# Shaping a minibinder for a cyanobacterial response regulator

Our target is a response regulator receiver protein from Cyanobacteriota, possibly one domain of a longer chain: MDTAKILIVEDEFIIAKGLARKLEKLGYQVVGTIASGEEALSQIEETDPDLVLMDILIEGEMDGIETATEVLQKFKIPVIYLTAYGDDKTLQRAEQSGCYGYILKPFKQREVHAAIRMALSKHQQELATI

The site lies along one helix and its neighboring loops, and we approach it with this 70-residue minibinder: SKKSYKQQETMGLKLQKKYNLSDEEYEELLIYADPVLMGASKEEFQEFYEKNKNDKRLMKAIKELMKFLQ

Computed backbone of the complex, before any changes:
Amino acid sequence: MDTAKILIVEDEFIIAKGLARKLEKLGYQVVGTIASGEEALSQIEETDPDLVLMDILIEGEMDGIETATEVLQKFKIPVIYLTAYGDDKTLQRAEQSGCYGYILKPFKQREVHAAIRMALSKHQQELATI
Amino acid sequence: SKKSYKQQETMGLKLQKKYNLSDEEYEELLIYADPVLMGASKEEFQEFYEKNKNDKRLMKAIKELMKFLQ
């Protein structure tokens, strides 16, 4: 299996870099850690990730749900939210974006790994049209 | 009061230089400075601590970064 390319959008540097290291130890390629939605959209064109891990509260004018909506619509790349927000209103917004998963902080490494594997598999099945 | 992405990055690099941390030690600093947010289990953190408790440089850097993030 080819190494999956992951983009992390998270506005806390320590969290972003620690998560990137954990994903690399699991065999993923982290192509970037980005703090804002606007820069994430630019970086997707440059790095062509297979999946985006997206926090909802991020730097800039766009929040993570607005950003993920554009990622899914423009690039057709699966997005998993990784966030501290678990209230029903935020969940409803995230569901409407068409995300492939929603993980609450704090999380276990195995939860993120499983979510990525399931999202990539689901997305691949959707692309295969068989 | 949450520190910005750039403030956290600058502090991490400052601590790497201050304590002469290797790139690998710097990665450990980033993983364990906030074990709750990084998803480290109590067992995983205890294992890390037992392995590194005699490395005064790394443990001091972790403590300073945790305090900065408060």

The target's helix presents hydrophobic Phe13 and Ile14, followed by basic Lys17, Arg21 and Lys22, while its loops carry acidic Asp11, Glu12 and Glu59. Every structure here is a computed model, and every effect on binding is predicted from those models rather than measured. We compare each variant with the best so far, which I call the working design.

## Around the target's Phe13 and Ile14

We begin with L37Y, and its predicted effect on binding is neutral. Leu37, in the binder's second helix, only grazes the target's Ile15 and Phe107, and tyrosine just brushes Phe107. The larger ring seems to find little to hold, so we keep leucine.

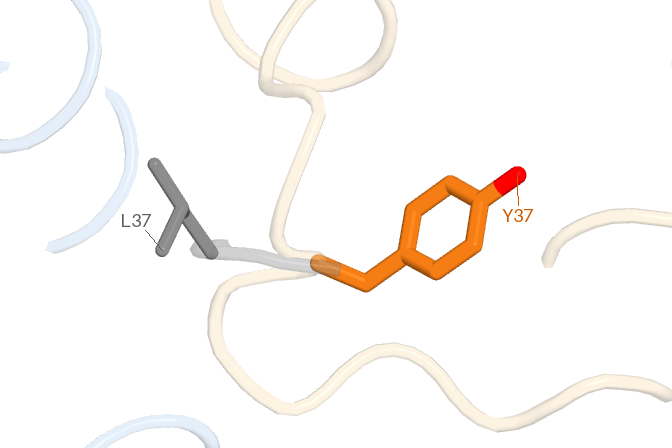
L37Y, with the old binder overlaid on the new pose: the old side chain is gray, the new one orange, and target residues, blue in other close-ups, are too distant to appear. Throughout, dashed lines are the polar contacts of just the one model drawn; the text counts only contacts that most of the models share.

Relative to the working design, L37M/L69N is predicted to weaken the association. Binder Leu69, in the fourth helix, rests against target Ile14, and the variant cannot be placed reliably. Polar asparagine may suit that greasy partner poorly, though we cannot separate the two mutations.

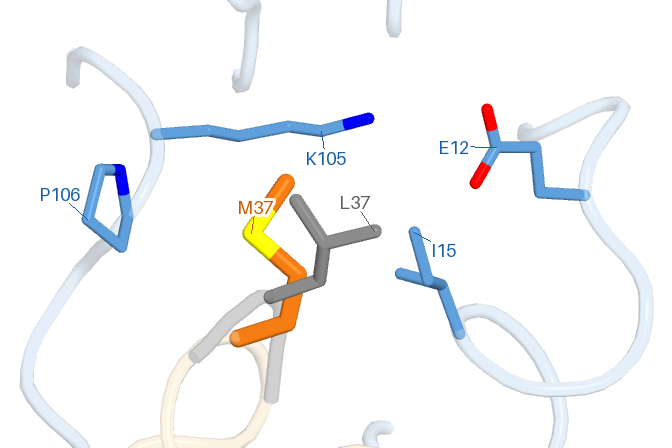
L37M, with target Glu12, Ile15, Lys105 and Pro106.

Against the target, the E9A variant is expected to perform worse than the working design. Glu9, in the binder's first helix, lies against target Phe13. With alanine no dependable pose emerges, perhaps because a methyl group offers neither glutamate's reach nor its polar tip.

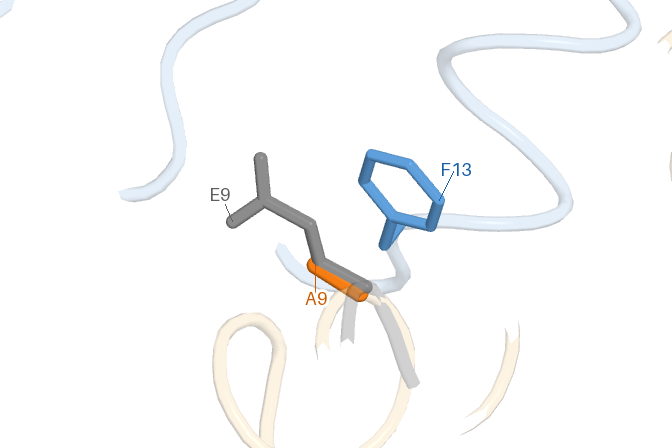
E9A beside target Phe13.

The computed effect of Y26M/E27Q is detrimental. In the binder's second helix, Tyr26 skims target Phe13, while Glu27 forms a salt bridge with target Arg21. Removing that negative charge is a plausible cost, but the pose is uncertain and either mutation could be responsible.

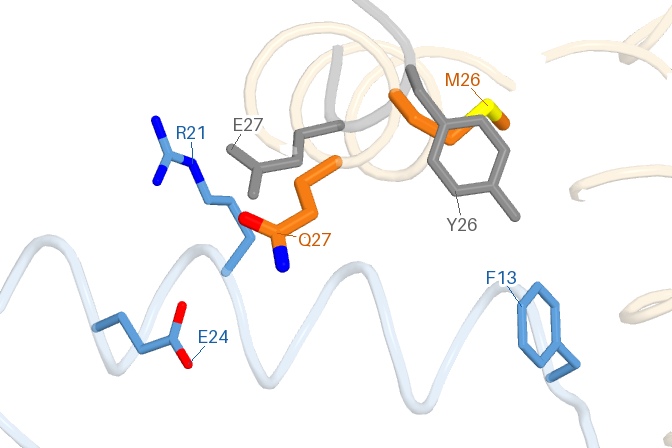
Y26M/E27Q, with target Phe13, Arg21 and Glu24.

M38Q/K60E strengthens the predicted association relative to the working design. Binder Met38 has no stable partner, whereas Gln38, at the end of the second helix, hydrogen-bonds to the backbone of target Ile14. Position 60, in the fourth helix, makes no lasting contact either way. The new amide is the tempting explanation, but it is never tested alone. We carry both mutations forward.

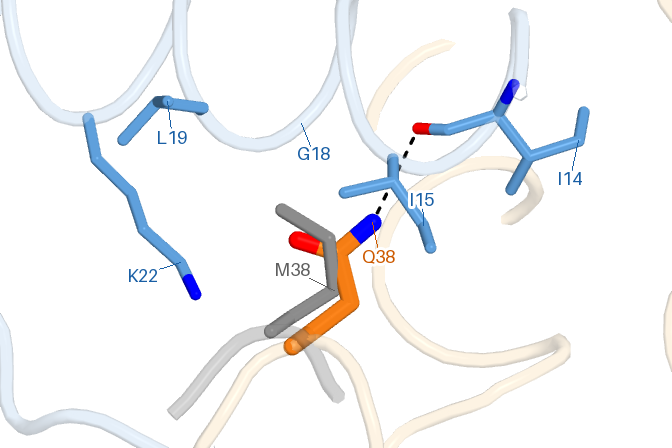
M38Q, with target Ile14, Ile15, Gly18, Leu19 and Lys22.

## The binder's first and fourth helices

The E9L variant performs far worse than the working design in the prediction. Leucine might look like a natural partner for target Phe13, yet the binder loses its well-defined placement. Hydrophobic bulk apparently cannot replace what glutamate provides.

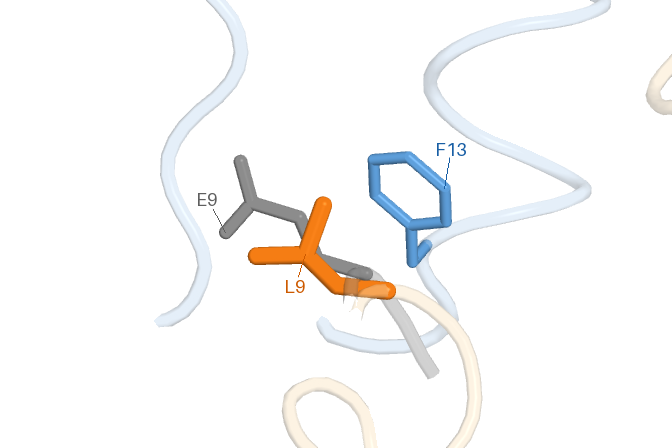
E9L beside target Phe13.

For E9V, the modelled effect on binding is strongly detrimental. Again, glutamate's contact with target Phe13 gives way to an uncertain pose. Valine is a poor helix former, but alanine and leucine are good ones, so I suspect the shared loss of the carboxylate.

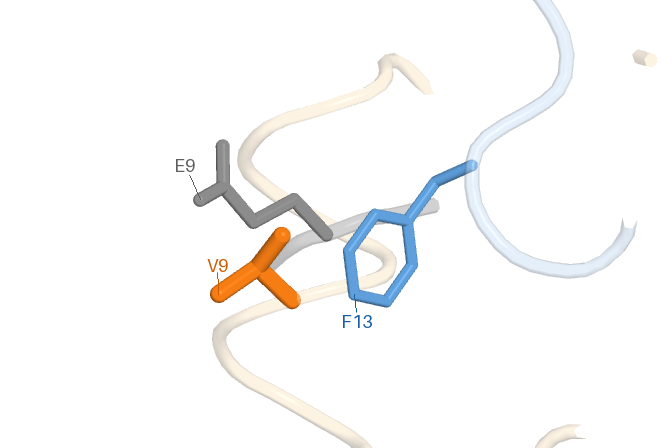
E9V beside target Phe13.

Relative to the working design, S4R/Y5R greatly weakens the computed association. Binder Ser4, in a loop, only brushes the target, but Tyr5, in the first helix, nestles against target Asp11, Phe13 and Ala35 and hydrogen-bonds to Thr33. Despite the acidic neighborhood, the arginines yield no convincing pose. Losing the ring and its hydroxyl probably matters, although both positions change together.

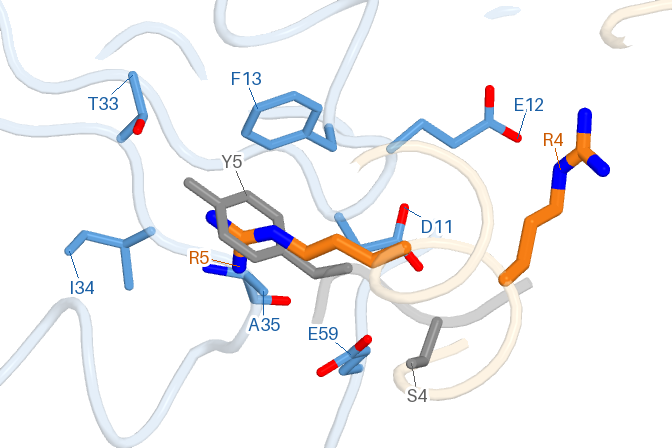
S4R/Y5R, with target residues including Asp11, Phe13, Thr33, Ala35 and Glu59.

The Q8L/G39D variant is predicted to perform far worse. Gln8, in the binder's first helix, hydrogen-bonds to the backbone of target Phe13 and Ile14, which a leucine side chain cannot do. Binder Gly39, in a loop, hardly reaches target Phe107. The variant has no trustworthy pose, and we cannot divide the blame.

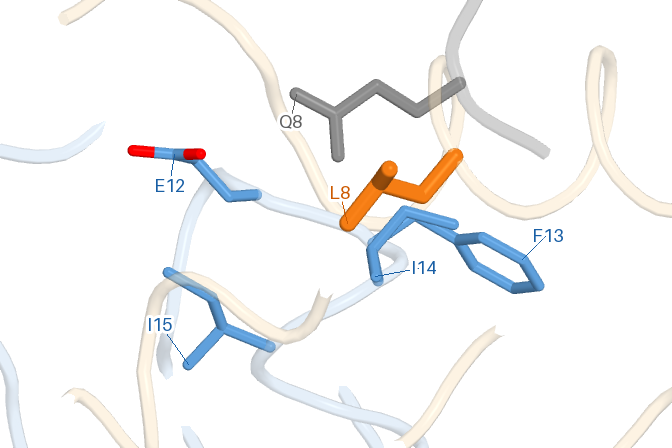
Q8L overlaid on the earlier design's pose, with target Glu12, Phe13, Ile14 and Ile15.

The expected effect of L65D on binding is severely detrimental. Leu65, in the binder's fourth helix, leans on target Ile14, and with aspartate the placement becomes unreliable. A charge here could disturb that hydrophobic contact or the binder's own packing.

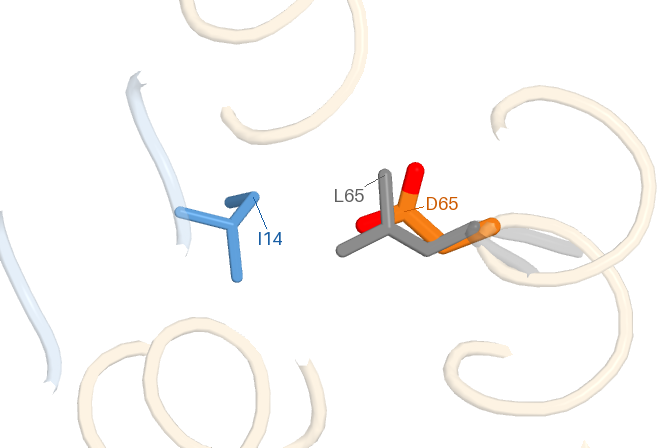
L65D beside target Ile14.

## The far end of the binder's second helix

Relative to the working design, L37F leaves the predicted association essentially unchanged. Binder Leu37 now sits against target Ile15, and phenylalanine meets target Lys22 instead. One contact seems to be traded for another of similar worth, so leucine stays.

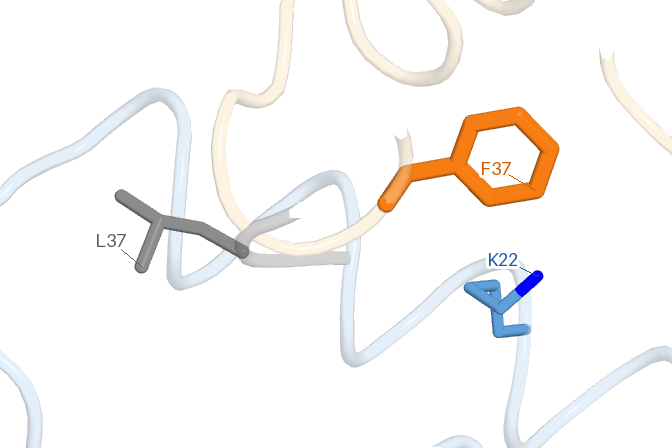
L37F, with the old binder overlaid on the new pose, beside target Lys22.

Against the target, the P35L variant is computed to perform far better, and it becomes our working design. Neither proline nor leucine keeps a contact with the target, so we look elsewhere. Binder Ala33 now meets target Ile14, binder Asp34 forms a salt bridge with target Lys22, and binder Tyr5 picks up target Glu12. Meanwhile, binder Gln8 and Leu65 stop packing against Ile14, and binder Leu30 leaves target Lys17. Proline lacks the backbone hydrogen that a regular helix needs, so replacing it may let this helix present its neighbors more favorably.

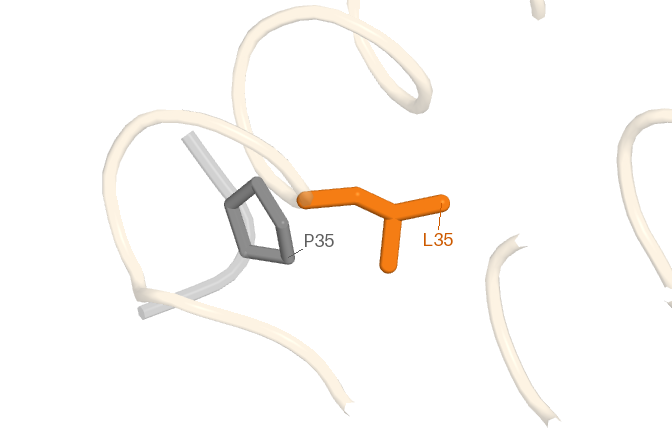
P35L, with no target residue near enough to be drawn.

## The start of the target's helix

The predicted effect of Q8M is strongly detrimental. Binder Gln8 still hydrogen-bonds to the backbone of target Phe13 and Ile14, and methionine gives no reliable pose. It has similar length but no amide, like leucine before it in lacking that group, which suggests that the hydrogen bonds are what count.

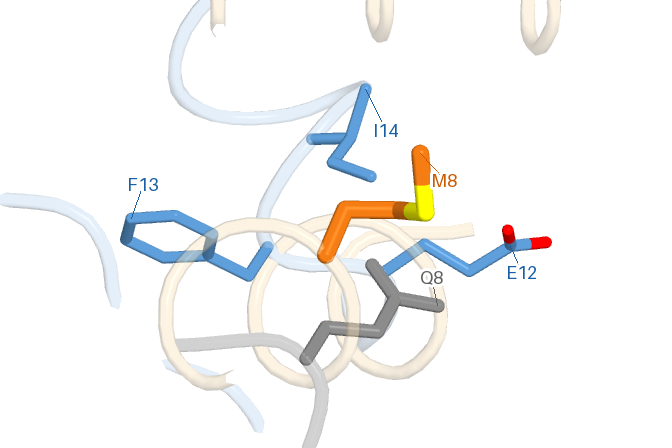
Q8M overlaid on the earlier design's pose, with target Glu12, Phe13 and Ile14.

Compared with the working design, L69D sharply weakens the modelled association. Binder Leu69 covers target Ile14, while the aspartate variant finds no clear placement. This agrees with the earlier variant containing asparagine: a short polar side chain seems a poor match for this hydrophobic surface.

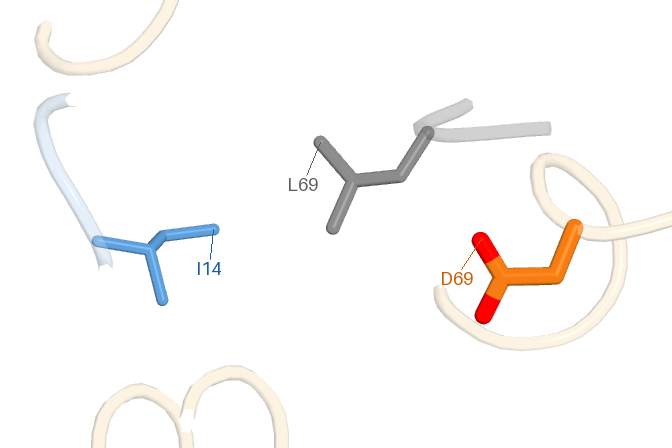
L69D overlaid on the earlier design's pose, with target Ile14.

The L30F variant is expected to perform far worse. Leu30, in the binder's second helix, touches target Phe13, and phenylalanine reaches Ile14 and Lys17 as well. However, binder Glu27 switches its salt bridge from target Arg21 to Lys17. The extra bulk may disrupt a better arrangement even as it adds contacts.

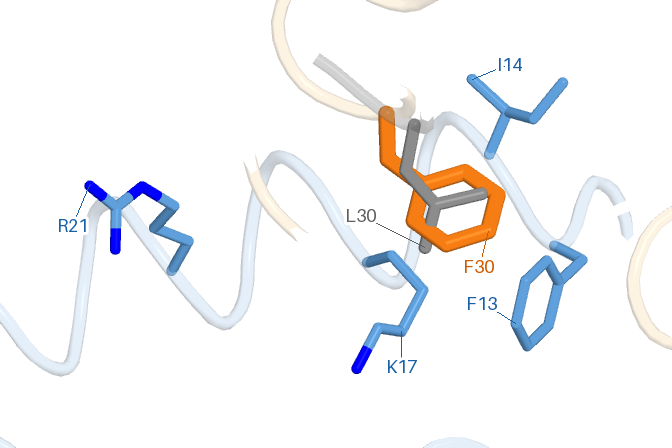
L30F, with target Phe13, Ile14, Lys17 and Arg21.

With E9I, the computed effect on binding is heavily detrimental. Isoleucine keeps the contact with target Phe13, and binder Gln38 even gains contacts with target Pro106 and Phe107. The contacts do not explain this result, though it matches the other nonpolar replacements for Glu9.

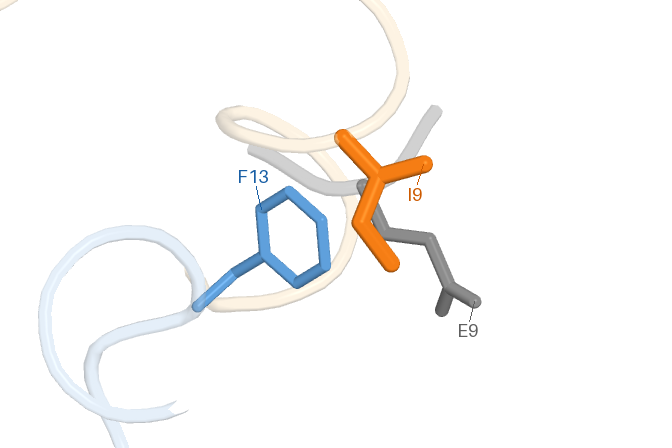
E9I beside target Phe13.

## Around the target's Lys17 and Arg21

Relative to the working design, L30Y is predicted to weaken the association greatly. Tyrosine retains target Phe13 and adds Lys17, but binder Glu27 again loses its salt bridge to target Arg21. Both aromatic replacements share that loss, suggesting that a ring is too bulky here.

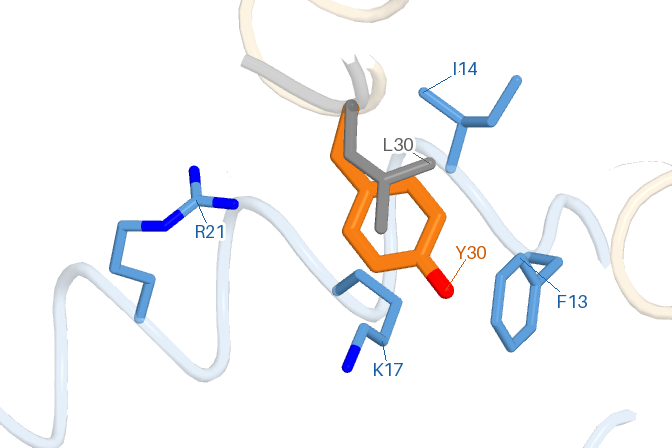
L30Y, with target Phe13, Ile14, Lys17 and Arg21.

The I31V variant performs on par with the working design in the prediction. At this position in the binder's second helix, isoleucine and valine both rest against target Arg21, so the extra carbon appears dispensable. We retain isoleucine.

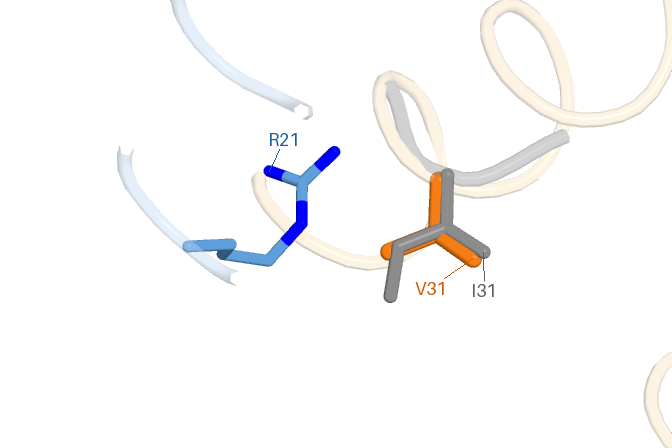
I31V beside target Arg21.

## The interface as a whole

The best design carries P35L/M38Q/K60E and is predicted to bind far better than the starting one, with a confidently modelled interface: SKKSYKQQETMGLKLQKKYNLSDEEYEELLIYADLVLQGASKEEFQEFYEKNKNDKRLMEAIKELMKFLQ

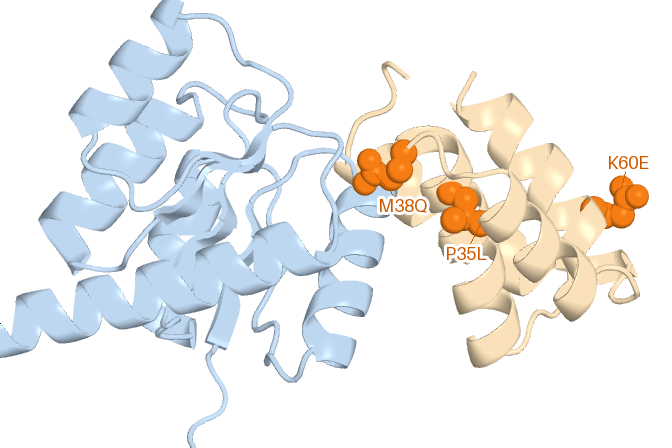
The final complex, with the target pale blue, the binder pale orange and the side chains that differ from the start as orange spheres.

So what does this target want? In the binder's first helix, the predictions favor Tyr5 against the target's loops, a Gln8 amide reaching the target's backbone, and Glu9 beside target Phe13. In the second, they favor aliphatic Leu30 on Phe13, with acidic Glu27 and Asp34 facing target Arg21 and Lys22. Nonpolar binder residues Ala33, Leu37 and Leu69 gather around target Ile14.

The predictions also prefer leucine to proline at binder position 35, and favor Gln38 and Glu60 as a pair. They tolerate aromatics at 37 and valine at 31. They argue against rings at 30, aspartate at 65 or 69, paired arginines at 4 and 5, and nonpolar replacements at 8 or 9, however hydrophobic the neighboring target surface looks.